# A minibinder for a Pseudomonas beta-ketoacyl synthase-like protein

The target is a beta-ketoacyl synthase-like N-terminal domain-containing protein from Pseudomonas.

Target sequence: MLNNSTSPGFGHFQSDNTNKAPTLNFKIQDNRCDPLVSVALKALEGALSNTGESERSLQTAIFSVTDTGCQHHAKRVIDALATMRPRQAFFARGSAIMLSTYSSMAIGSHGPCLSMSGRGTAIALVLNLAKHFLTKGDCHRIILLCADQIDGALKASAVYFSSANTGEIDNLIEYSLDTDNVGLYAESIIQSFFSRENLV

Starting minibinder: RRRRLERFQDEFAKEARNAGEDVFKIELGQGSKSITIDLSDSDDDSDSDSDSDADLSPEELFENLTDALIDVIDEFLD

Backbone model:
Amino acid sequence: MLNNSTSPGFGHFQSDNTNKAPTLNFKIQDNRCDPLVSVALKALEGALSNTGESERSLQTAIFSVTDTGCQHHAKRVIDALATMRPRQAFFARGSAIMLSTYSSMAIGSHGPCLSMSGRGTAIALVLNLAKHFLTKGDCHRIILLCADQIDGALKASAVYFSSANTGEIDNLIEYSLDTDNVGLYAESIIQSFFSRENLV
Amino acid sequence: RRRRLERFQDEFAKEARNAGEDVFKIELGQGSKSITIDLSDSDDDSDSDSDSDADLSPEELFENLTDALIDVIDEFLD
Repeated sequence: MLNNSTSPGFGHFQSDNTNKAPTLNFKIQDNRCDPLVSVALKALEGALSNTGESERSLQTAIFSVTDTGCQHHAKRVIDALATMRPRQAFFARGSAIMLSTYSSMAIGSHGPCLSMSGRGTAIALVLNLAKHFLTKGDCHRIILLCADQIDGALKASAVYFSSANTGEIDNLIEYSLDTDNVGLYAESIIQSFFSRENLV
Repeated sequence: RRRRLERFQDEFAKEARNAGEDVFKIELGQGSKSITIDLSDSDDDSDSDSDSDADLSPEELFENLTDALIDVIDEFLD
């Protein structure tokens, strides 16, 4: 750890009520987002408070990984199609990209938004992309946001990276691709990585 | 521009199949534009040309997949 200057920011949140959004400190104007998005935003609040980061950055990329998606609004889309009354807002709110776009709005970022599925492989790809953007200088900060509905609970973990954390990015890539971890839900991989050492 | 993006998306899908990863779904957004790449909709049963890199190591296959993703993202943001 001698070559690490700072630890990345980390936050986690879980809600056992898939129909109830947590209370957020972020000022968002639309509280009709998917409950999974709200849980992810709460995890993001934790990640930002743990880094001591108080300044929002317009050059922040937000990359999310989810394998279950925004199931509450996905169900509403299905129900709307069954009644022949499709609503474009329901399609948008059911899209996994909403994890990243709502987070971007919450922090005032203008950086790129991405959402991917693919468990540990997706985490590794996203983190390689994060290294690419940090190296190019197009973004000063990267947020990795992993959110899933697991065993009836909404769970999310958020990680905040800067160029000072490239060693931690490499460690997390290796962890995510390990045969014991690569098949887990993305949120489980991230939570276990940051929990295994009791973050000192 | 769009034709280039579609070629990069096709190359990413090819590299994902080469790496044995066929369940990716990617959504990209910037401002009002967005794209979706959903490999589960790929039902190309005649992909016999995909074996040109059959001797690549797992690390090399993942690196090719990463490079293909970067090409898609850089083109989308451009």

All structures and binding effects described here were predicted by computation, and none should be taken as a laboratory result.

## The binder's first strand and the helix 3 face

The first design changed the binder from E to R at position 11 and from I to V at position 26. The calculation favored it over the starting sequence, and it became the running best. Position 11, in helix 1, had no lasting contact with the target as either residue. On strand 1, V26 rested against the target's L114 and M116 just as the isoleucine had, while the binder's L69 lost touch with target L125. Valine keeps the branched, nonpolar character that suits a strand, but these contacts did not explain the gain.

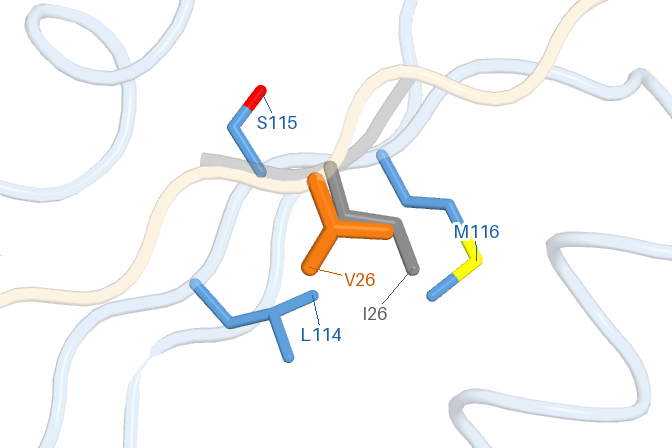
I to V at binder position 26, with the old side chain in gray, the new one in orange, and target L114, S115 and M116 in blue. In every panel, a dashed line is a polar contact in that particular model; some don't hold up in repeat predictions, and the text doesn't count them.

Next came F to L at position 24 and T to V at position 66. This pair was also favored and was carried forward. In the loop before strand 1, F24 had spread across the target's M116, G118, T121, A122 and L125, whereas the smaller leucine reached only L125. In helix 3, V66 still lay against target N128 but gave up the threonine's hydrogen bond to it. Neither the broad aromatic contact nor that bond appeared essential, though which substitution helped was unresolved.

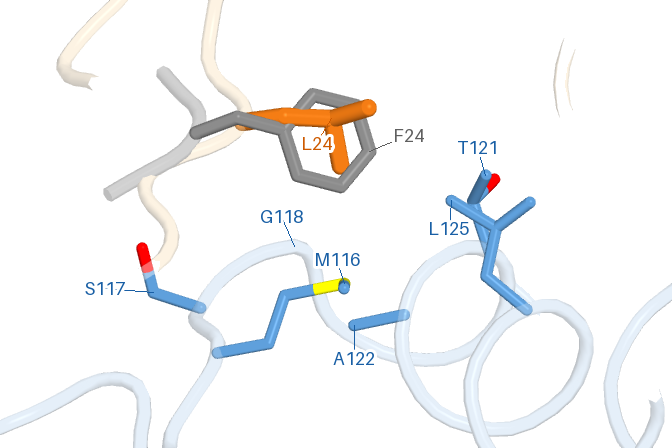
F to L at position 24, shown with target M116, G118, T121, A122 and L125.

A design with V to Y at position 26 and F to Y at position 62 was strongly disfavored and was dropped. V26 had sat on the target's L114 and M116, and F62, in helix 3, on A124 and L125. The variant could not be placed on the target with confidence, so its contacts were unknown. Tyrosine may have been too bulky at 26, or its hydroxyl may have been poorly suited to the nonpolar surface beneath 62.

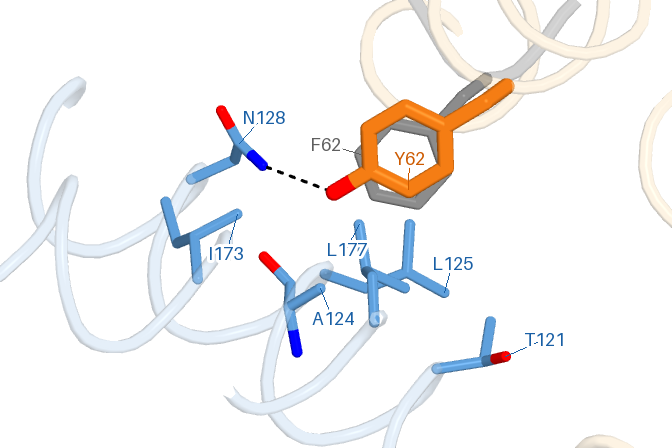
F to Y at position 62, near target T121, A124, L125, N128 and L177.

F to Y at position 62 appeared again, this time with L to P at position 69. The calculation disfavored this design by a wide margin and gave no reliable binding arrangement. The binder's L69 had contacted target M116 from within helix 3. Proline lacks the backbone NH that a helix needs, so distortion of the helix was a plausible cause. The tyrosine was never tested alone, and its share of the damage remained open.

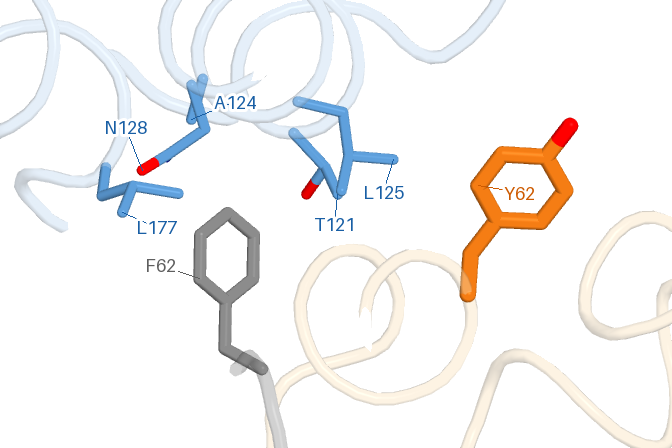
F to Y at position 62, overlaid on the earlier design's pose beside target A124, L125 and L177.

A single substitution, V to E at position 26, was heavily disfavored. Where valine had covered the target's L114 and M116, the model no longer settled on a credible complex. Burying a carboxylate against those hydrocarbon-rich side chains would probably be costly. Together with the isoleucine and valine results, this suggested that position 26 needed a compact hydrophobic residue.

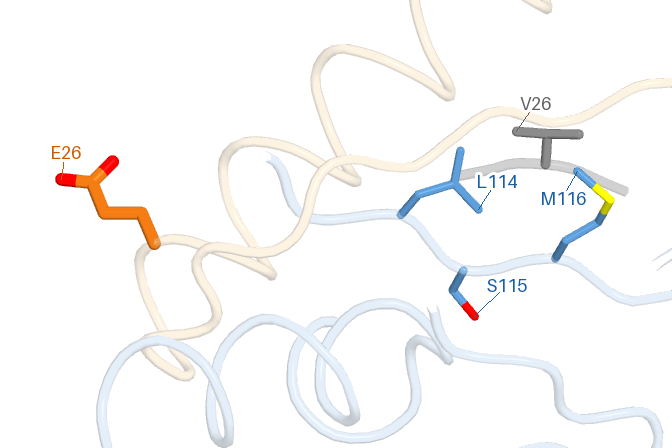
V to E at position 26, superimposed on the earlier pose with target L114, S115 and M116.

## Position 70 and the loop before strand 1

The next design carried only I to Q at position 70, and the calculation strongly disfavored it. From helix 3, I70 had leaned on the target's H132, but the glutamine variant had no dependable placement. Although histidine can form hydrogen bonds, its ring also offers a flat face for nonpolar contact. The isoleucine probably supplied a close fit that a flexible amide could not.

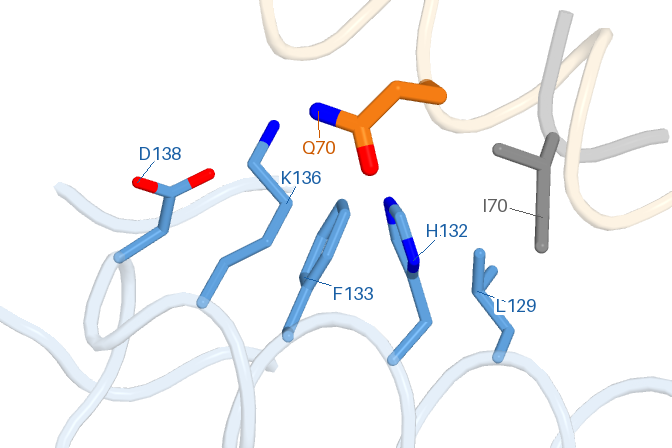
I to Q at position 70, laid onto the earlier pose near target L129, H132, F133 and K136.

V to Y at position 23 was combined with E to F at position 27. The result was sharply disfavored, with no trustworthy model of the complex. The binder's V23 had only grazed target S117. E27 had done much more: its side chain lay against target I97 and hydrogen-bonded to S95 and the I97 backbone, while its main chain paired with S115. Phenylalanine cannot make those side-chain bonds, which made it the likelier cause, although the added bulk at 23 could have contributed.

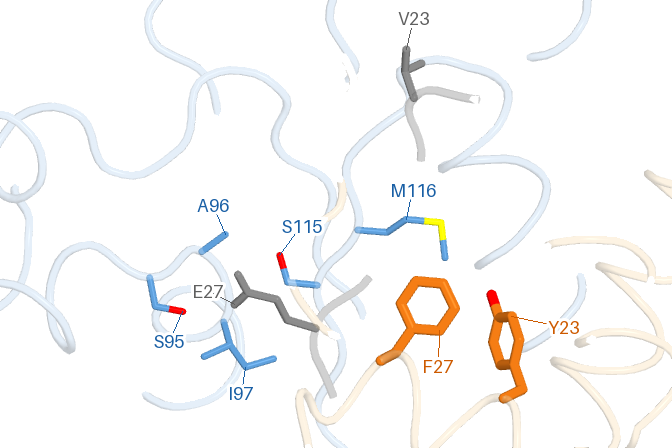
E to F at position 27 and V to Y at position 23, overlaid on the earlier pose with target S95, A96, I97, S115 and M116.

Another design paired V to H at position 23 with I to Y at position 70. It too was strongly disfavored, leaving the running best unchanged. The light touch of V23 on target S117 and the contact of I70 with target H132 could not be followed into the variant, whose position was uncertain. A large ring at 70 may have crowded the histidine. That would agree with a preference for isoleucine there, but the effect could not be separated from that of H23.

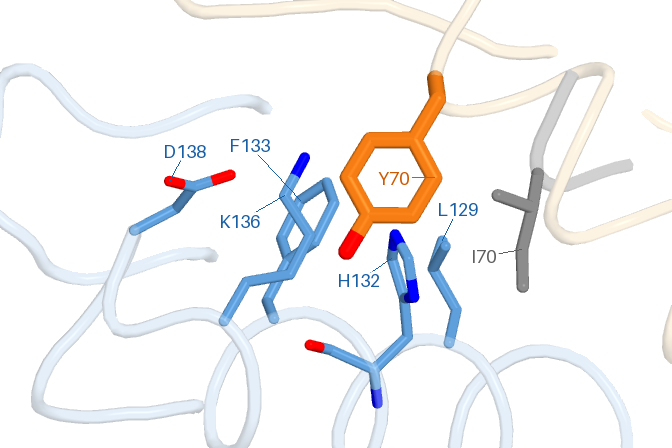
I to Y at position 70, set onto the earlier pose beside target L129, H132, F133 and K136.

## The paired strands and the end of helix 3

G to E at position 29, made alone, was favored by the calculation and became the new running best. Both residues formed the same main-chain hydrogen bond with target C113. The glutamate side chain added no steady contact, and the binder's I73 lost its contact with target L114. The benefit may therefore have come from the backbone: glycine is unusually flexible, and replacing it could have steadied strand 1 in the shape needed for pairing.

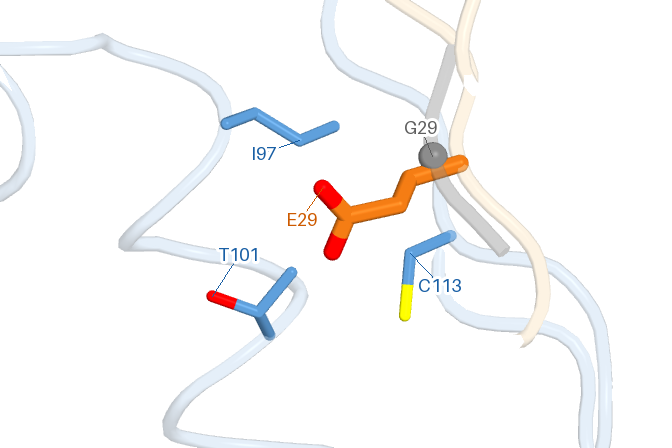
G to E at position 29, with target I97, T101 and C113.

The following design introduced K to R at position 25 and E to R at position 27. The calculation disfavored it severely. The binder's main chain still paired with target S117 at position 25 and S115 at position 27, and R27 still lay against I97. However, the side-chain hydrogen bonds to S95 and the I97 backbone disappeared. Arginine donates hydrogen bonds and cannot stand in for a carboxylate acceptor, so this was probably the more harmful substitution. Elsewhere, the binder's V23 gained a backbone bond to S117 and E29 reached I97, but E21 lost its packing on T121 and L69 came away from M116 and L125.

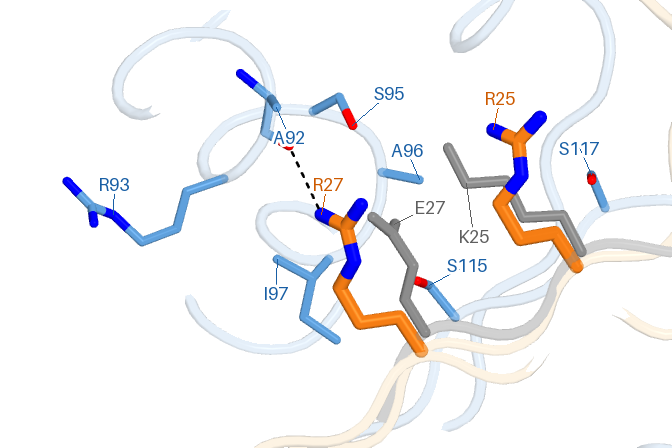
E to R at position 27 and K to R at position 25, among target R93, S95, I97, S115 and S117.

E to Q at position 29 together with L to H at position 77 was also strongly disfavored. Q29 kept the backbone bond to target C113 and added contacts with I97 and T101. Near the end of helix 3, however, L77 had nestled against the target's P112 and F133, and histidine held no stable contact in its place. The binder's F62 and D74 also lost packing on target L177 and H132, respectively, though E27 gained a bond to the A96 backbone. Loss of the hydrophobic anchor at 77 was the most apparent explanation, but Q29 was not tested separately.

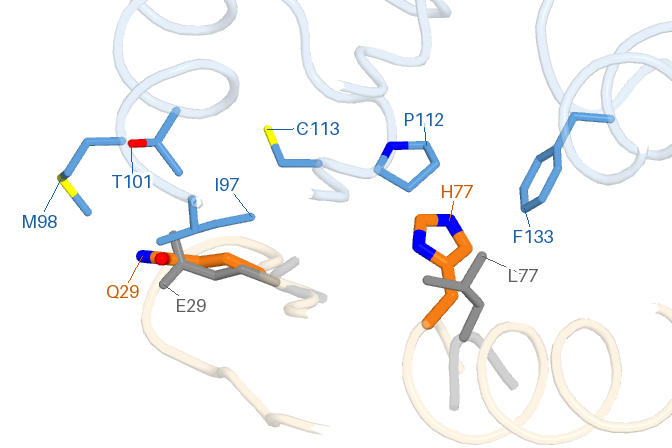
E to Q at position 29 and L to H at position 77, with target I97, T101, P112, C113 and F133.

Two side chains were then shortened, by E to D at position 27 and L to A at position 77. This design was disfavored, though less severely, and was not kept. D27 retained the contact with target I97 and the backbone pairing with S115, but lacked the hydrogen bonds to S95 and the I97 backbone. Since aspartate has the same charge as glutamate, reach seemed to matter for those bonds. A77 likewise fell short of the target's P112 and F133, so either loss could have accounted for the decline.

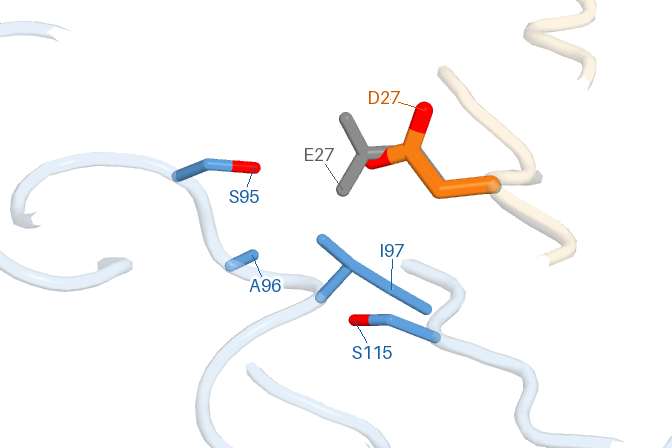
E to D at position 27, beside target S95, A96, I97 and S115.

## The hydrophobic center and positions 21 to 30

The next design made the substitutions V to D at position 23 and L to F at position 69. It was favored by the calculation and took over as the running best. D23 only brushed target S117, as valine had. L69 had by then been touching the target's M116 and L125, and phenylalanine extended that contact to L114 and L129, bridging the target's strand and helix. The binder also gained contacts from L24 to M116, Q30 to G111 and F62 to T121. Better filling of the hydrophobic center was the likely source of the gain, although F69 was not tried without D23.

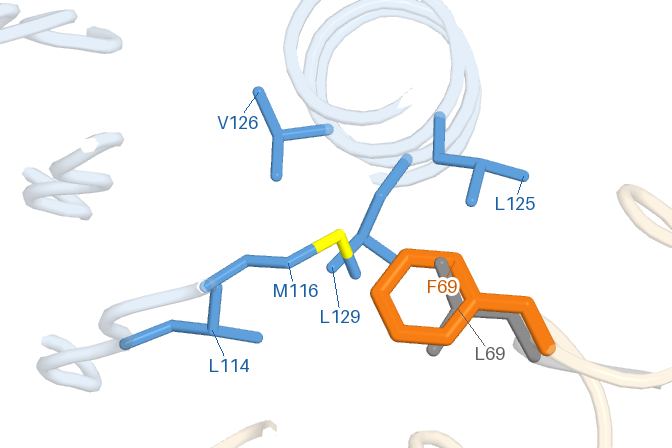
L to F at position 69, with target L114, M116, L125, V126 and L129.

L to A at position 28 with Q to Y at position 30 was neither favored nor disfavored, so the running best stood. A28 still touched target L114. Y30 kept the glutamine's contacts with the target's G111 and P112 but not its hydrogen bond to the H110 backbone. Nearby contacts were traded: the binder's F69 left L114 and gained V126, while I73 picked up L114. The bond to H110 seemed dispensable in this setting.

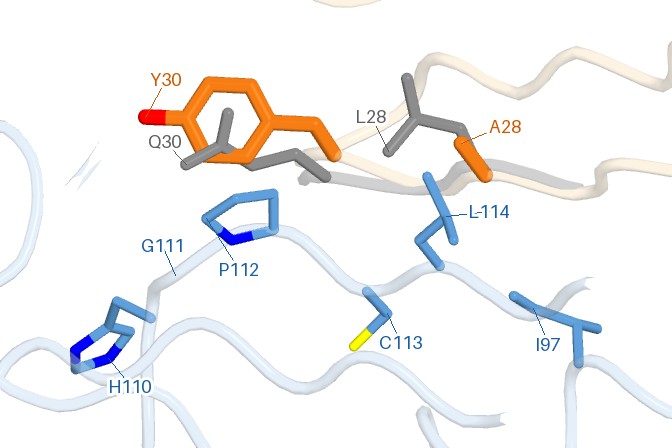
Q to Y at position 30 and L to A at position 28, near target H110, G111, P112 and L114.

A design with E to A at position 21 and L to A at position 28 came out about even with the running best and was not adopted. The binder's loop residue E21 had lain against target T121 and hydrogen-bonded to it, whereas alanine scarcely reached it. A28 again stayed on target L114. The bond to T121 apparently contributed little, perhaps because water could satisfy both partners equally well.

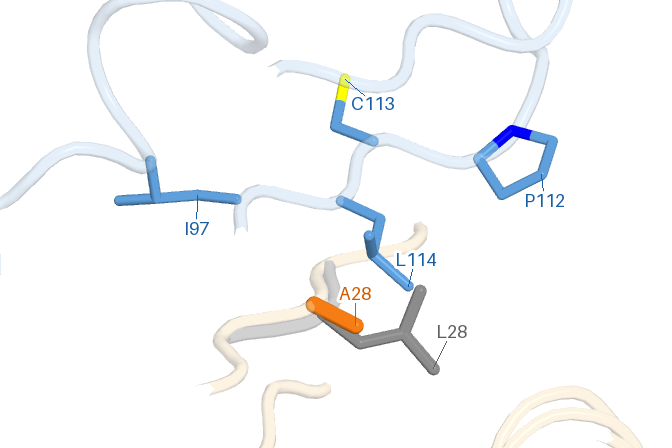
L to A at position 28, shown with target I97, P112, C113 and L114.

L to A at position 28 was then tested alone, and the calculation showed no clear preference, so leucine stayed. Alanine retained the contact with target L114. The binder's V66, F69 and I73 gained contacts with L125, V126 and L114, respectively, while K25 lost a backbone bond to S117 and Q30 lost its hold on H110 and G111. These shifts may have offset one another. All three designs containing A28 suggested that this position did not need a large side chain.

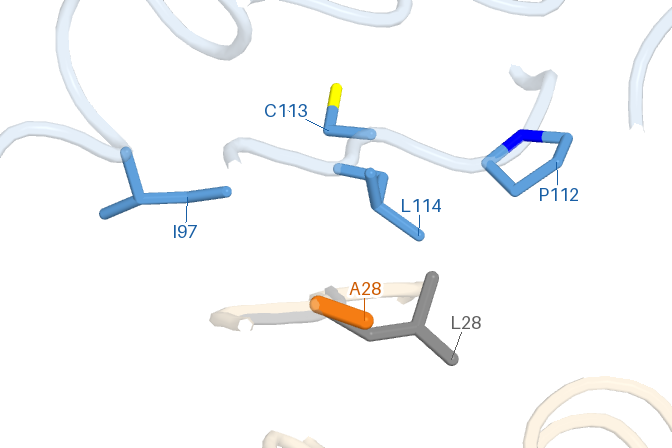
The single substitution L to A at position 28, beside target P112, C113 and L114.

## What the target wants from a binder

The best design overall was the one that introduced D23 and F69, and it also carried R11, L24, V26, E29 and V66. The calculation favored it strongly over the start, and its interface was predicted with confidence.

Best design: RRRRLERFQDRFAKEARNAGEDDLKVELEQGSKSITIDLSDSDDDSDSDSDSDADLSPEELFENLVDAFIDVIDEFLD

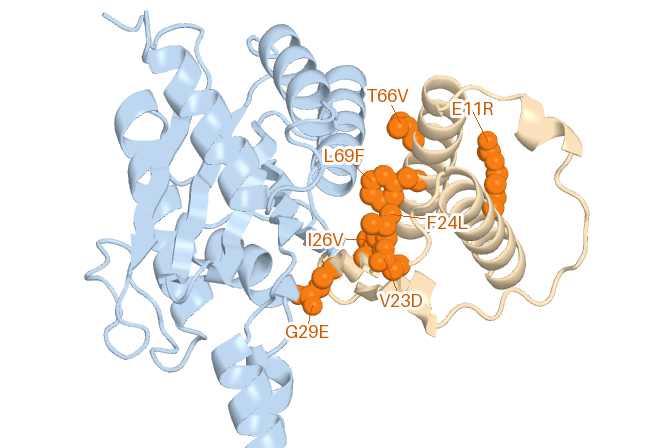
The whole final complex, with the target in pale blue, the binder in pale orange and side chains that differ from the start as orange spheres.

The predictions favored a binder strand paired with the target's C113, S115 and S117 through positions 29, 27 and 25. Along it, they favored a compact hydrophobic residue at 26 over target L114 and M116, and glutamate over glycine at 29. They also supported glutamate at 27, the only residue tried there that hydrogen-bonded to target S95 and the I97 backbone.

On helix 3, the favored design presented a largely nonpolar face. F69 spanned the target's L114, M116, L125 and L129, with F62 and L65 on L125, I70 against L129 and H132, I73 against L129 and F133, and L77 against P112 and F133. D74 added a hydrogen bond to target H132 and a salt bridge to K136, although positions 65, 73 and 74 were never varied. Binder positions 21, 28 and 30 appeared tolerant of the changes tried, and smaller or less polar residues were accommodated at 24 and 66.

The clearest substitutions to avoid, according to the predictions, were glutamate at 26 and glutamine at 70, each strongly disfavored on its own. Evidence from paired substitutions also argued, less conclusively, against proline at 69, tyrosine at 26, 62 or 70, and giving up either E27 or L77.